Mutations in a minibinder against a fungal SH3b domain-containing protein

The starting design is a 63-residue minibinder that rests its second and third helices against a site formed largely by loops on an SH3b domain-containing protein from leotiomyceta. All structures and binding changes described here are computational predictions, not laboratory measurements.

Target sequence: MMFTPILALTFTAIAPIVNAYPITGDVVNCRSGPGTSYSVVTSYKKGADVAISCQAAGTTVNGNEIWDKTSDGCYIADYYIRTGSSSYVTKKCDGSSGDGSSGDGSSGNLPGLTSTQSKHAKAIIGEAKREDLGRQGCLAGIATGLVESKMLIYANKKVPASLNYPHDAVGSDYDSVGIFQQRAVYYPDIAADMDAAKSAAQFFKGMKNVSGWKTMEVGKLCQKVQGSAYPSRYAERVADAKKICAAGGL

Starting design: MEDIFEDLKKMKKTKEQEEFLKLFEEAYEEFKEKGINPDPEKYKKMKKNFEKLAEEVKKQNEQ

Here is the predicted structure of the unmutated complex.
Amino acid sequence: MMFTPILALTFTAIAPIVNAYPITGDVVNCRSGPGTSYSVVTSYKKGADVAISCQAAGTTVNGNEIWDKTSDGCYIADYYIRTGSSSYVTKKCDGSSGDGSSGDGSSGNLPGLTSTQSKHAKAIIGEAKREDLGRQGCLAGIATGLVESKMLIYANKKVPASLNYPHDAVGSDYDSVGIFQQRAVYYPDIAADMDAAKSAAQFFKGMKNVSGWKTMEVGKLCQKVQGSAYPSRYAERVADAKKICAAGGL
Amino acid sequence: MEDIFEDLKKMKKTKEQEEFLKLFEEAYEEFKEKGINPDPEKYKKMKKNFEKLAEEVKKQNEQ
Repeated sequence: MMFTPILALTFTAIAPIVNAYPITGDVVNCRSGPGTSYSVVTSYKKGADVAISCQAAGTTVNGNEIWDKTSDGCYIADYYIRTGSSSYVTKKCDGSSGDGSSGDGSSGNLPGLTSTQSKHAKAIIGEAKREDLGRQGCLAGIATGLVESKMLIYANKKVPASLNYPHDAVGSDYDSVGIFQQRAVYYPDIAADMDAAKSAAQFFKGMKNVSGWKTMEVGKLCQKVQGSAYPSRYAERVADAKKICAAGGL
Repeated sequence: MEDIFEDLKKMKKTKEQEEFLKLFEEAYEEFKEKGINPDPEKYKKMKKNFEKLAEEVKKQNEQ
């Protein structure tokens, strides 16, 4: 007598794809708004999955200004959530696109940038247009801003005046301040160093003094202006700078 | 140049001027320690900015 095996077919249900991401910090606060000044509503432990309904700009945490609104309605600094990107991955909480693919270019985020980064990059692009520097000037300015600060305005405690201007983060590398990491001893106008357009103008003044700047390879051009310890890093960002400049009309 | 820093330290200065004097002294020591002139245009730029600060401070301390 052969036993007929009962064939149990179990279908693994494919769950709908949801915007849920793991917490990476040991204990991470979820706040009533997108910033460290907002009251704590609750907290999450490392490895907890949280559903994110939208993202908003707020207080910069470890170089990241993005805050993730949970489906429960509180905000977590994006730095502590593994979304796989340092940029927007969901809609903005105000209903605008977070990915910089907006069709009106002037009101949306630039490719691969947050709203704060896009604001600064647009100011740099605007200065390149104002000075009639074309694509070459835009590529050099944007690549440098990406390398030096990730397109964020840095104050520096060694330059106490820098703390009195709008800033996205605080650095400590020598006396370097602003998007371009301009040293205060070389650039003593701190208001200009802390302004996206004016600091870009200071960078472009140096760039225009480089013989052959109009046709020089962009990474080499950036290095000649900045004189950094890491000369290859500017060339690595030129592909990103091309996308950003094209979206800004250069 | 060391004598200039010591003279300026004794003068009446604004808080911002005192902060910049410290930054210039640190930058001068960087150039002195390296012993190499890897970027003479940066040195010239730093020196020009320091001379402007020194002139401002000296002018404030005149009767």

On binder helix 2, Glu19 lies against target Pro160, Phe20 against target Ala184, Pro188 and Ile190, and Leu23 against target Lys158 and Asp175. Phe24 and Ala27 share target Val185, while Glu30 touches target Tyr174 and forms a salt bridge with target Arg183. On helix 3, Lys42, Lys45 and Met46 gather around target Tyr186. Met46 also reaches target Val185, and Lys42 hydrogen-bonds to the backbone of target Gln226. Asn49 rests on target Pro188 and hydrogen-bonds to the backbone of target Val185 and Tyr186.

All mutations are in the binder. Each mutant is compared with the parent, the best design so far, and its mutations are carried forward only if predicted binding improves.

1. Following F20Y and F24L, the complex shows severely impaired predicted binding. Tyr20 leaves target Ala184, Pro188 and Ile190 for target Val185, hydrogen-bonding to its backbone. Leu24 still touches that valine, but binder Met46 no longer does. The added hydroxyl may suit the nonpolar patch poorly, although the two mutations are not separated here.

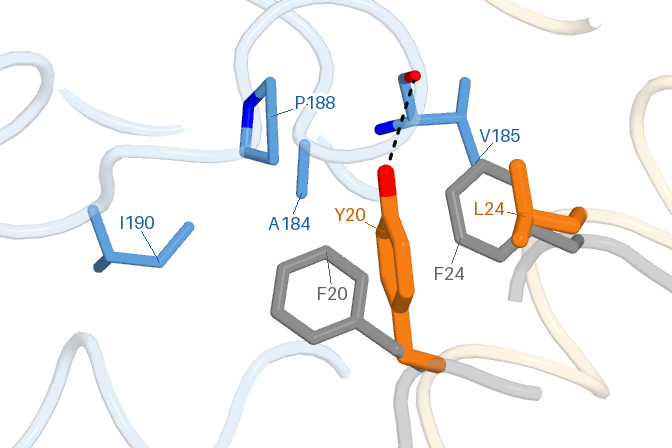
F20Y and F24L, with old side chains in gray, new ones in orange, and target Ala184, Val185, Pro188 and Ile190 in blue. Each close-up shows one of several predicted models, with close polar atoms joined by dashes; only those that persist from model to model count as bonds in the text.

2. F20L is predicted to give a looser complex than the parent. Leu20 keeps target Pro188 but loses target Ala184 and Ile190. Hydrophobicity alone thus seems insufficient, and the broad phenyl ring is probably what spans all three residues.

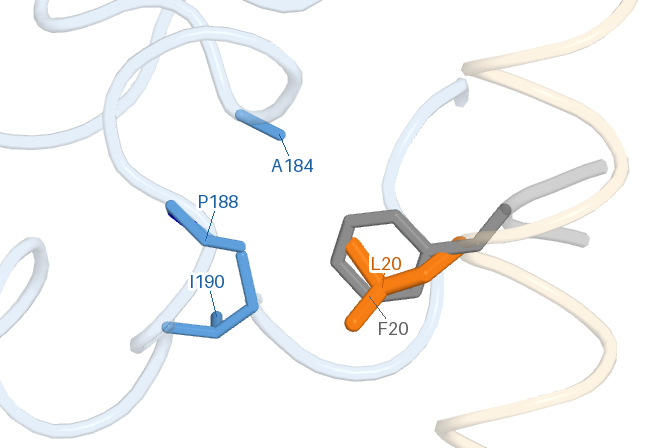
F20L beside target Ala184, Pro188 and Ile190.

3. Carrying F31L and N49L, the binder is expected to attach much less firmly. It cannot be placed reliably on the target. In the parent, Phe31 on helix 2 only grazes target Tyr186, whereas Asn49 bonds to the target backbone. Leucine has no side-chain amide to make those bonds, a plausible cause, though F31L may contribute.

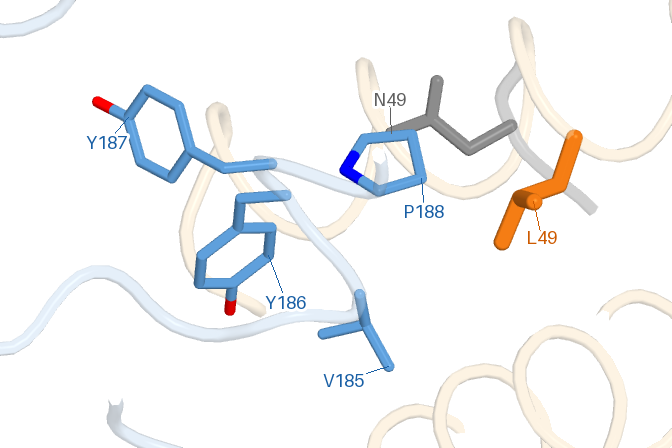
N49L overlaid on the parent's pose, with target Val185, Tyr186, Tyr187 and Pro188.

4. The E30L/M46Y mutant should, by prediction, bind less avidly than the parent. Leu30 retains target Tyr174 but loses the salt bridge to target Arg183. Tyr46 keeps both of methionine's partners, and binder Lys45 gains a hydrogen bond to target Tyr187. The missing charge pair is the most visible cost, but either mutation could be responsible.

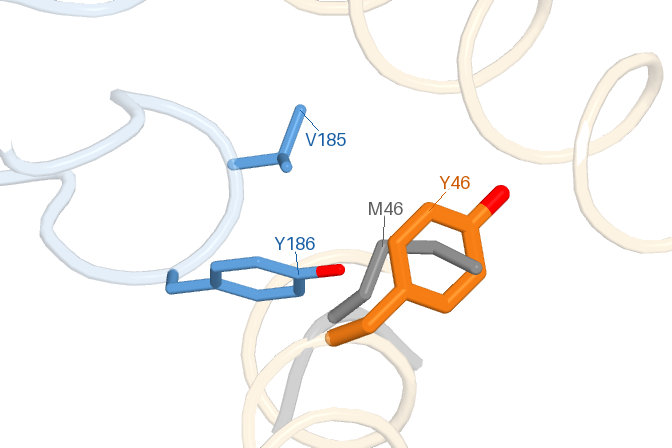
M46Y beside target Val185 and Tyr186.

5. Computed binding after K45F is greatly reduced. Lys45 lies along target Tyr186, whereas Phe45 finds no stable partner, and binder Leu23 also loses target Lys158. A flexible aliphatic chain may follow the tyrosine's surface in a way that a rigid ring cannot at this position.

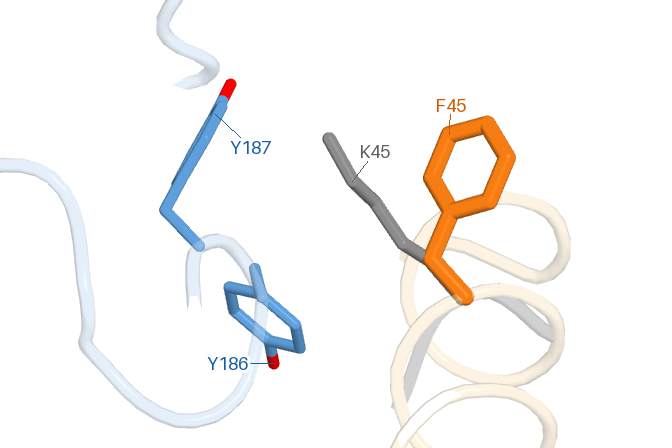
K45F with target Tyr186 and Tyr187.

6. Following A27I and E30H, modelled binding is sharply impaired. The mutant's placement is too uncertain to assign contacts. Branched isoleucine may crowd target Val185 where alanine fits, and mostly neutral histidine would be a poor substitute for glutamate opposite target Arg183.

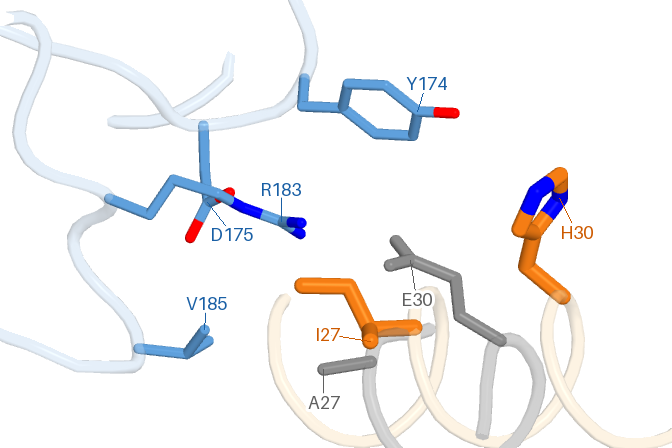
A27I and E30H with target Tyr174, Asp175, Arg183 and Val185.

7. L23P with K45N gives a predicted complex far looser than the parent's. No dependable binding arrangement emerges. Proline lacks a backbone amide hydrogen and may distort helix 2 where Leu23 meets target Lys158 and Asp175, while asparagine offers target Tyr186 less nonpolar surface than lysine.

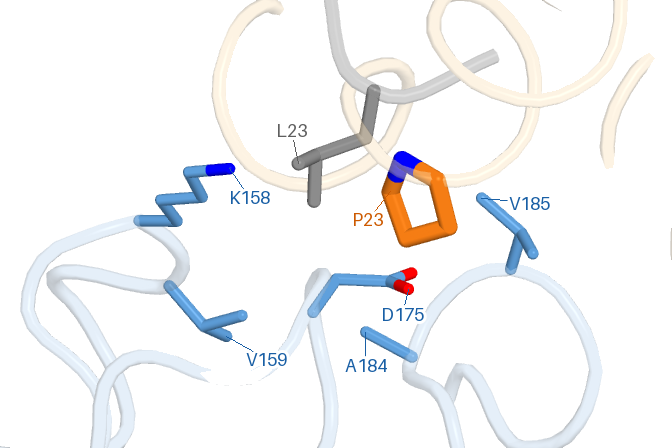
L23P overlaid on the parent's pose, with target Lys158, Val159, Asp175, Ala184 and Val185.

8. Carrying E16D and F24A, the binder is predicted to hold the target much less firmly. On helix 2, Asp16 gives up only a marginal contact with target Ala161. Ala24 scarcely reaches target Val185, and binder Phe20 shifts onto that valine, leaving target Ala184 and Ile190. The Phe24 ring may therefore help position its neighbour one helical turn away.

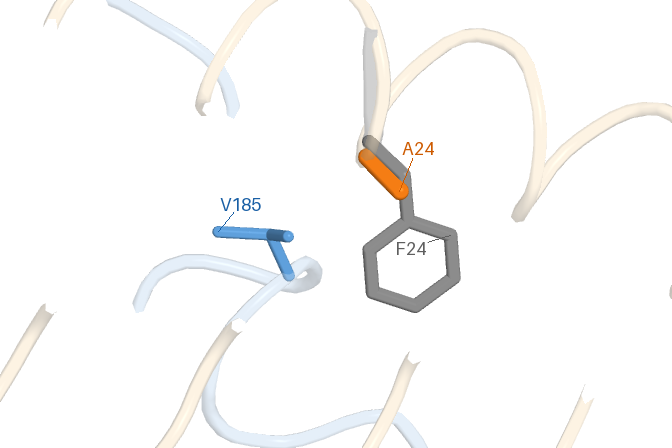
F24A beside target Val185.

9. The K45N/N49W mutant is expected to bind far less avidly than the parent. Its position on the target is unresolved. Bulky tryptophan is unlikely to reproduce the bonds from Asn49 to the backbone of target Val185 and Tyr186, and shortening binder residue 45 may add to the loss.

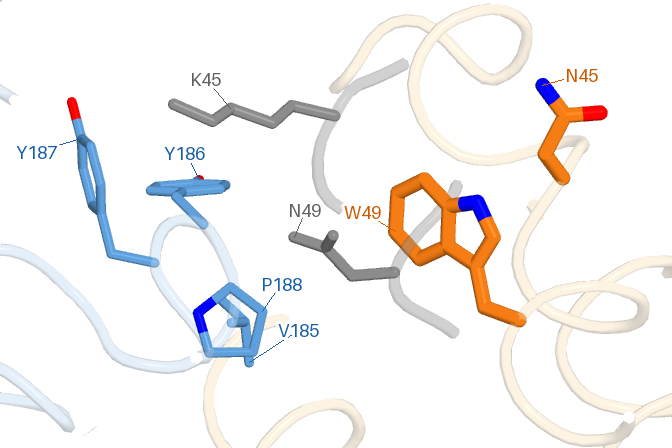
N49W and K45N overlaid on the parent's pose, with target Val185, Tyr186, Tyr187 and Pro188.

10. Predicted binding after M46S falls steeply. This single mutation leaves no trustworthy model of the complex. Met46 covers both target Val185 and Tyr186, and small, polar serine probably leaves a gap in the middle of the hydrophobic interface.

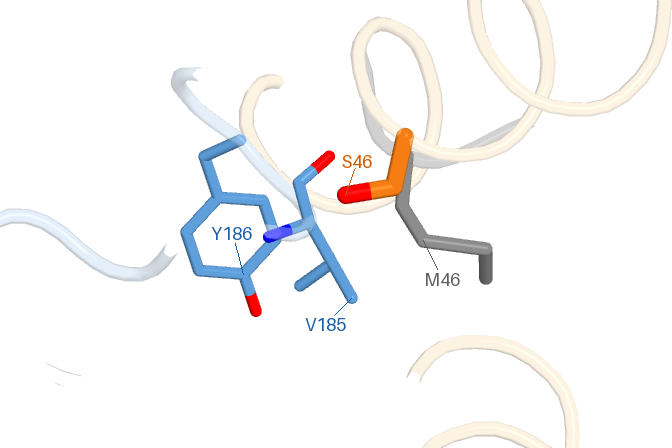
M46S overlaid on the parent's pose, with target Val185 and Tyr186.

11. Following F20L and F24L, the complex shows much weaker computed binding. Leu20 again touches only target Pro188. Leu24 keeps target Val185, but binder Met46 loses it, and binder Leu23 loses target Lys158. Because F20L alone costs less, F24L appears to add its own penalty in this background.

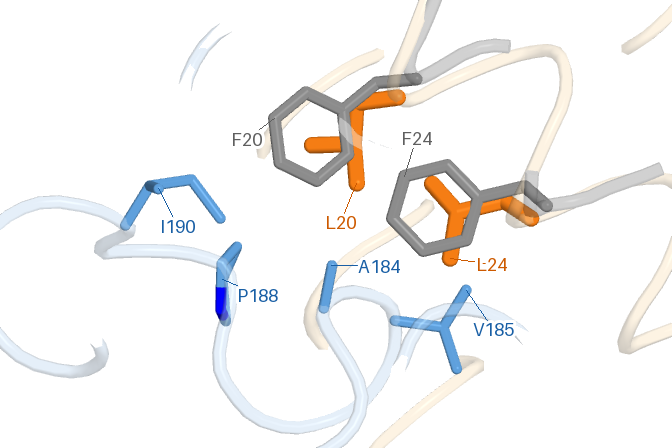
F20L and F24L with target Ala184, Val185, Pro188 and Ile190.

12. F24W with K45L is modelled as looser than the parent. Leu45 preserves the contact with target Tyr186, and binder Lys42 gains a hydrogen bond to the backbone of target Val225. However, Trp24 only brushes target Val185, and binder Phe20 again trades target Ala184 and Ile190 for that valine. The same shift accompanies both a smaller and a larger residue 24, suggesting that phenylalanine has the size that fits.

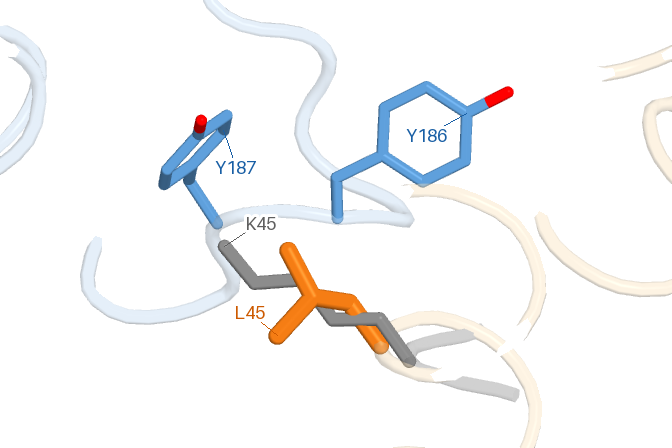
K45L beside target Tyr186 and Tyr187.

13. Carrying E16M and A27R, the binder is expected to attach far more weakly. Its contacts cannot be read with confidence. Glu16 is peripheral in the parent, so the likelier cause is a long, charged arginine where Ala27 meets nonpolar target Val185, though neither mutation is tested alone.

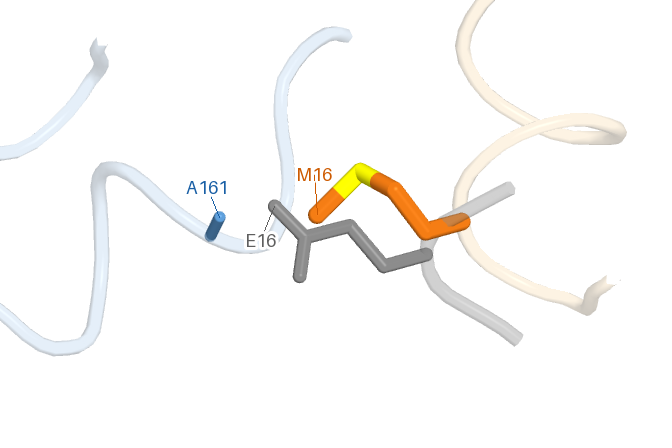
E16M overlaid on the parent's pose, with target Ala161.

14. The E19T mutant is predicted to bind more avidly than the parent. Glu19 rests against target Pro160, whereas Thr19 only skims target Lys158 and Pro160, so these contacts do not explain the gain. This mutant becomes the parent.

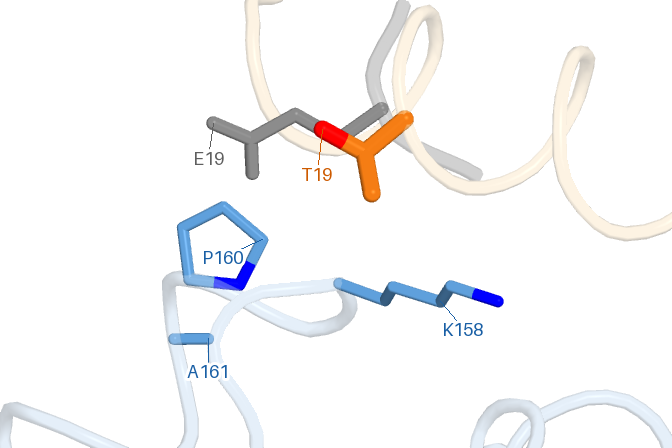
E19T with target Lys158, Pro160 and Ala161.

15. Computed binding after P38H and K45M is improved. Binder residue 38 lies in a loop and has no lasting target contact before or after. In the E19T parent, Lys45 lies against target Tyr186 and Tyr187 and hydrogen-bonds to the latter; Met45 keeps both contacts without the bond. Binder Phe31 now settles against target Tyr186, and binder Lys42 moves its hydrogen bond from the backbone of target Gln226 to that of Val225. Flexible, uncharged methionine plausibly suits the two tyrosines, but a contribution from P38H cannot be excluded. Both mutations are kept.

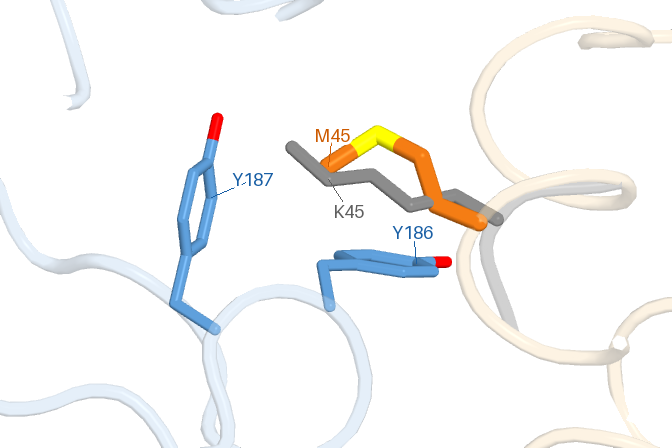
K45M beside target Tyr186 and Tyr187.

The best design overall carries E19T, P38H and K45M. It is predicted to bind far better than the starting design, and its interface is modelled with confidence.

Final design: MEDIFEDLKKMKKTKEQETFLKLFEEAYEEFKEKGINHDPEKYKMMKKNFEKLAEEVKKQNEQ

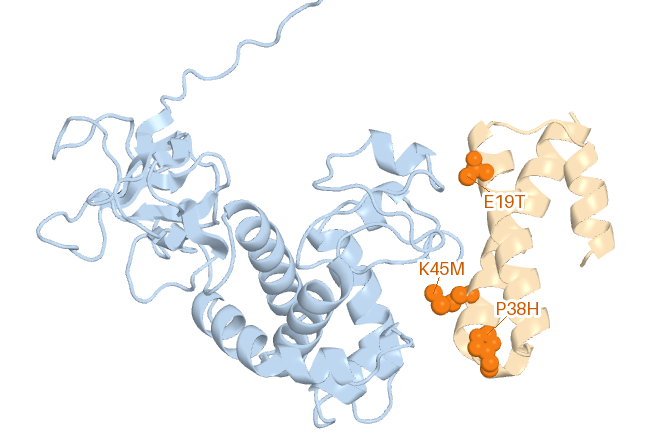
The whole final complex, with the target in pale blue, the binder in pale orange, and side chains that differ from the start as orange spheres.

The predictions favor a binder that surrounds the target segment from Ala184 to Ile190 with closely fitted, mostly nonpolar side chains. On helix 2, this means phenylalanine at positions 20 and 24 and a small residue at 27, supported by Leu23 against target Asp175 and Phe31 against target Tyr186. On helix 3, it means a sizeable hydrophobic residue such as methionine at 46 and a flexible chain at 45, where methionine does best in company with His38. Threonine is preferred to glutamate at 19. The favored designs also retain three polar links: Glu30 to target Arg183, and Lys42 and Asn49 to the target backbone.

Single mutations argue against leucine at binder position 20, phenylalanine at 45 and serine at 46. Paired mutations suggest, less directly, avoiding proline at 23, a resized residue 24, bulk at 27, loss of the negative charge at 30 and replacement of the amide at 49.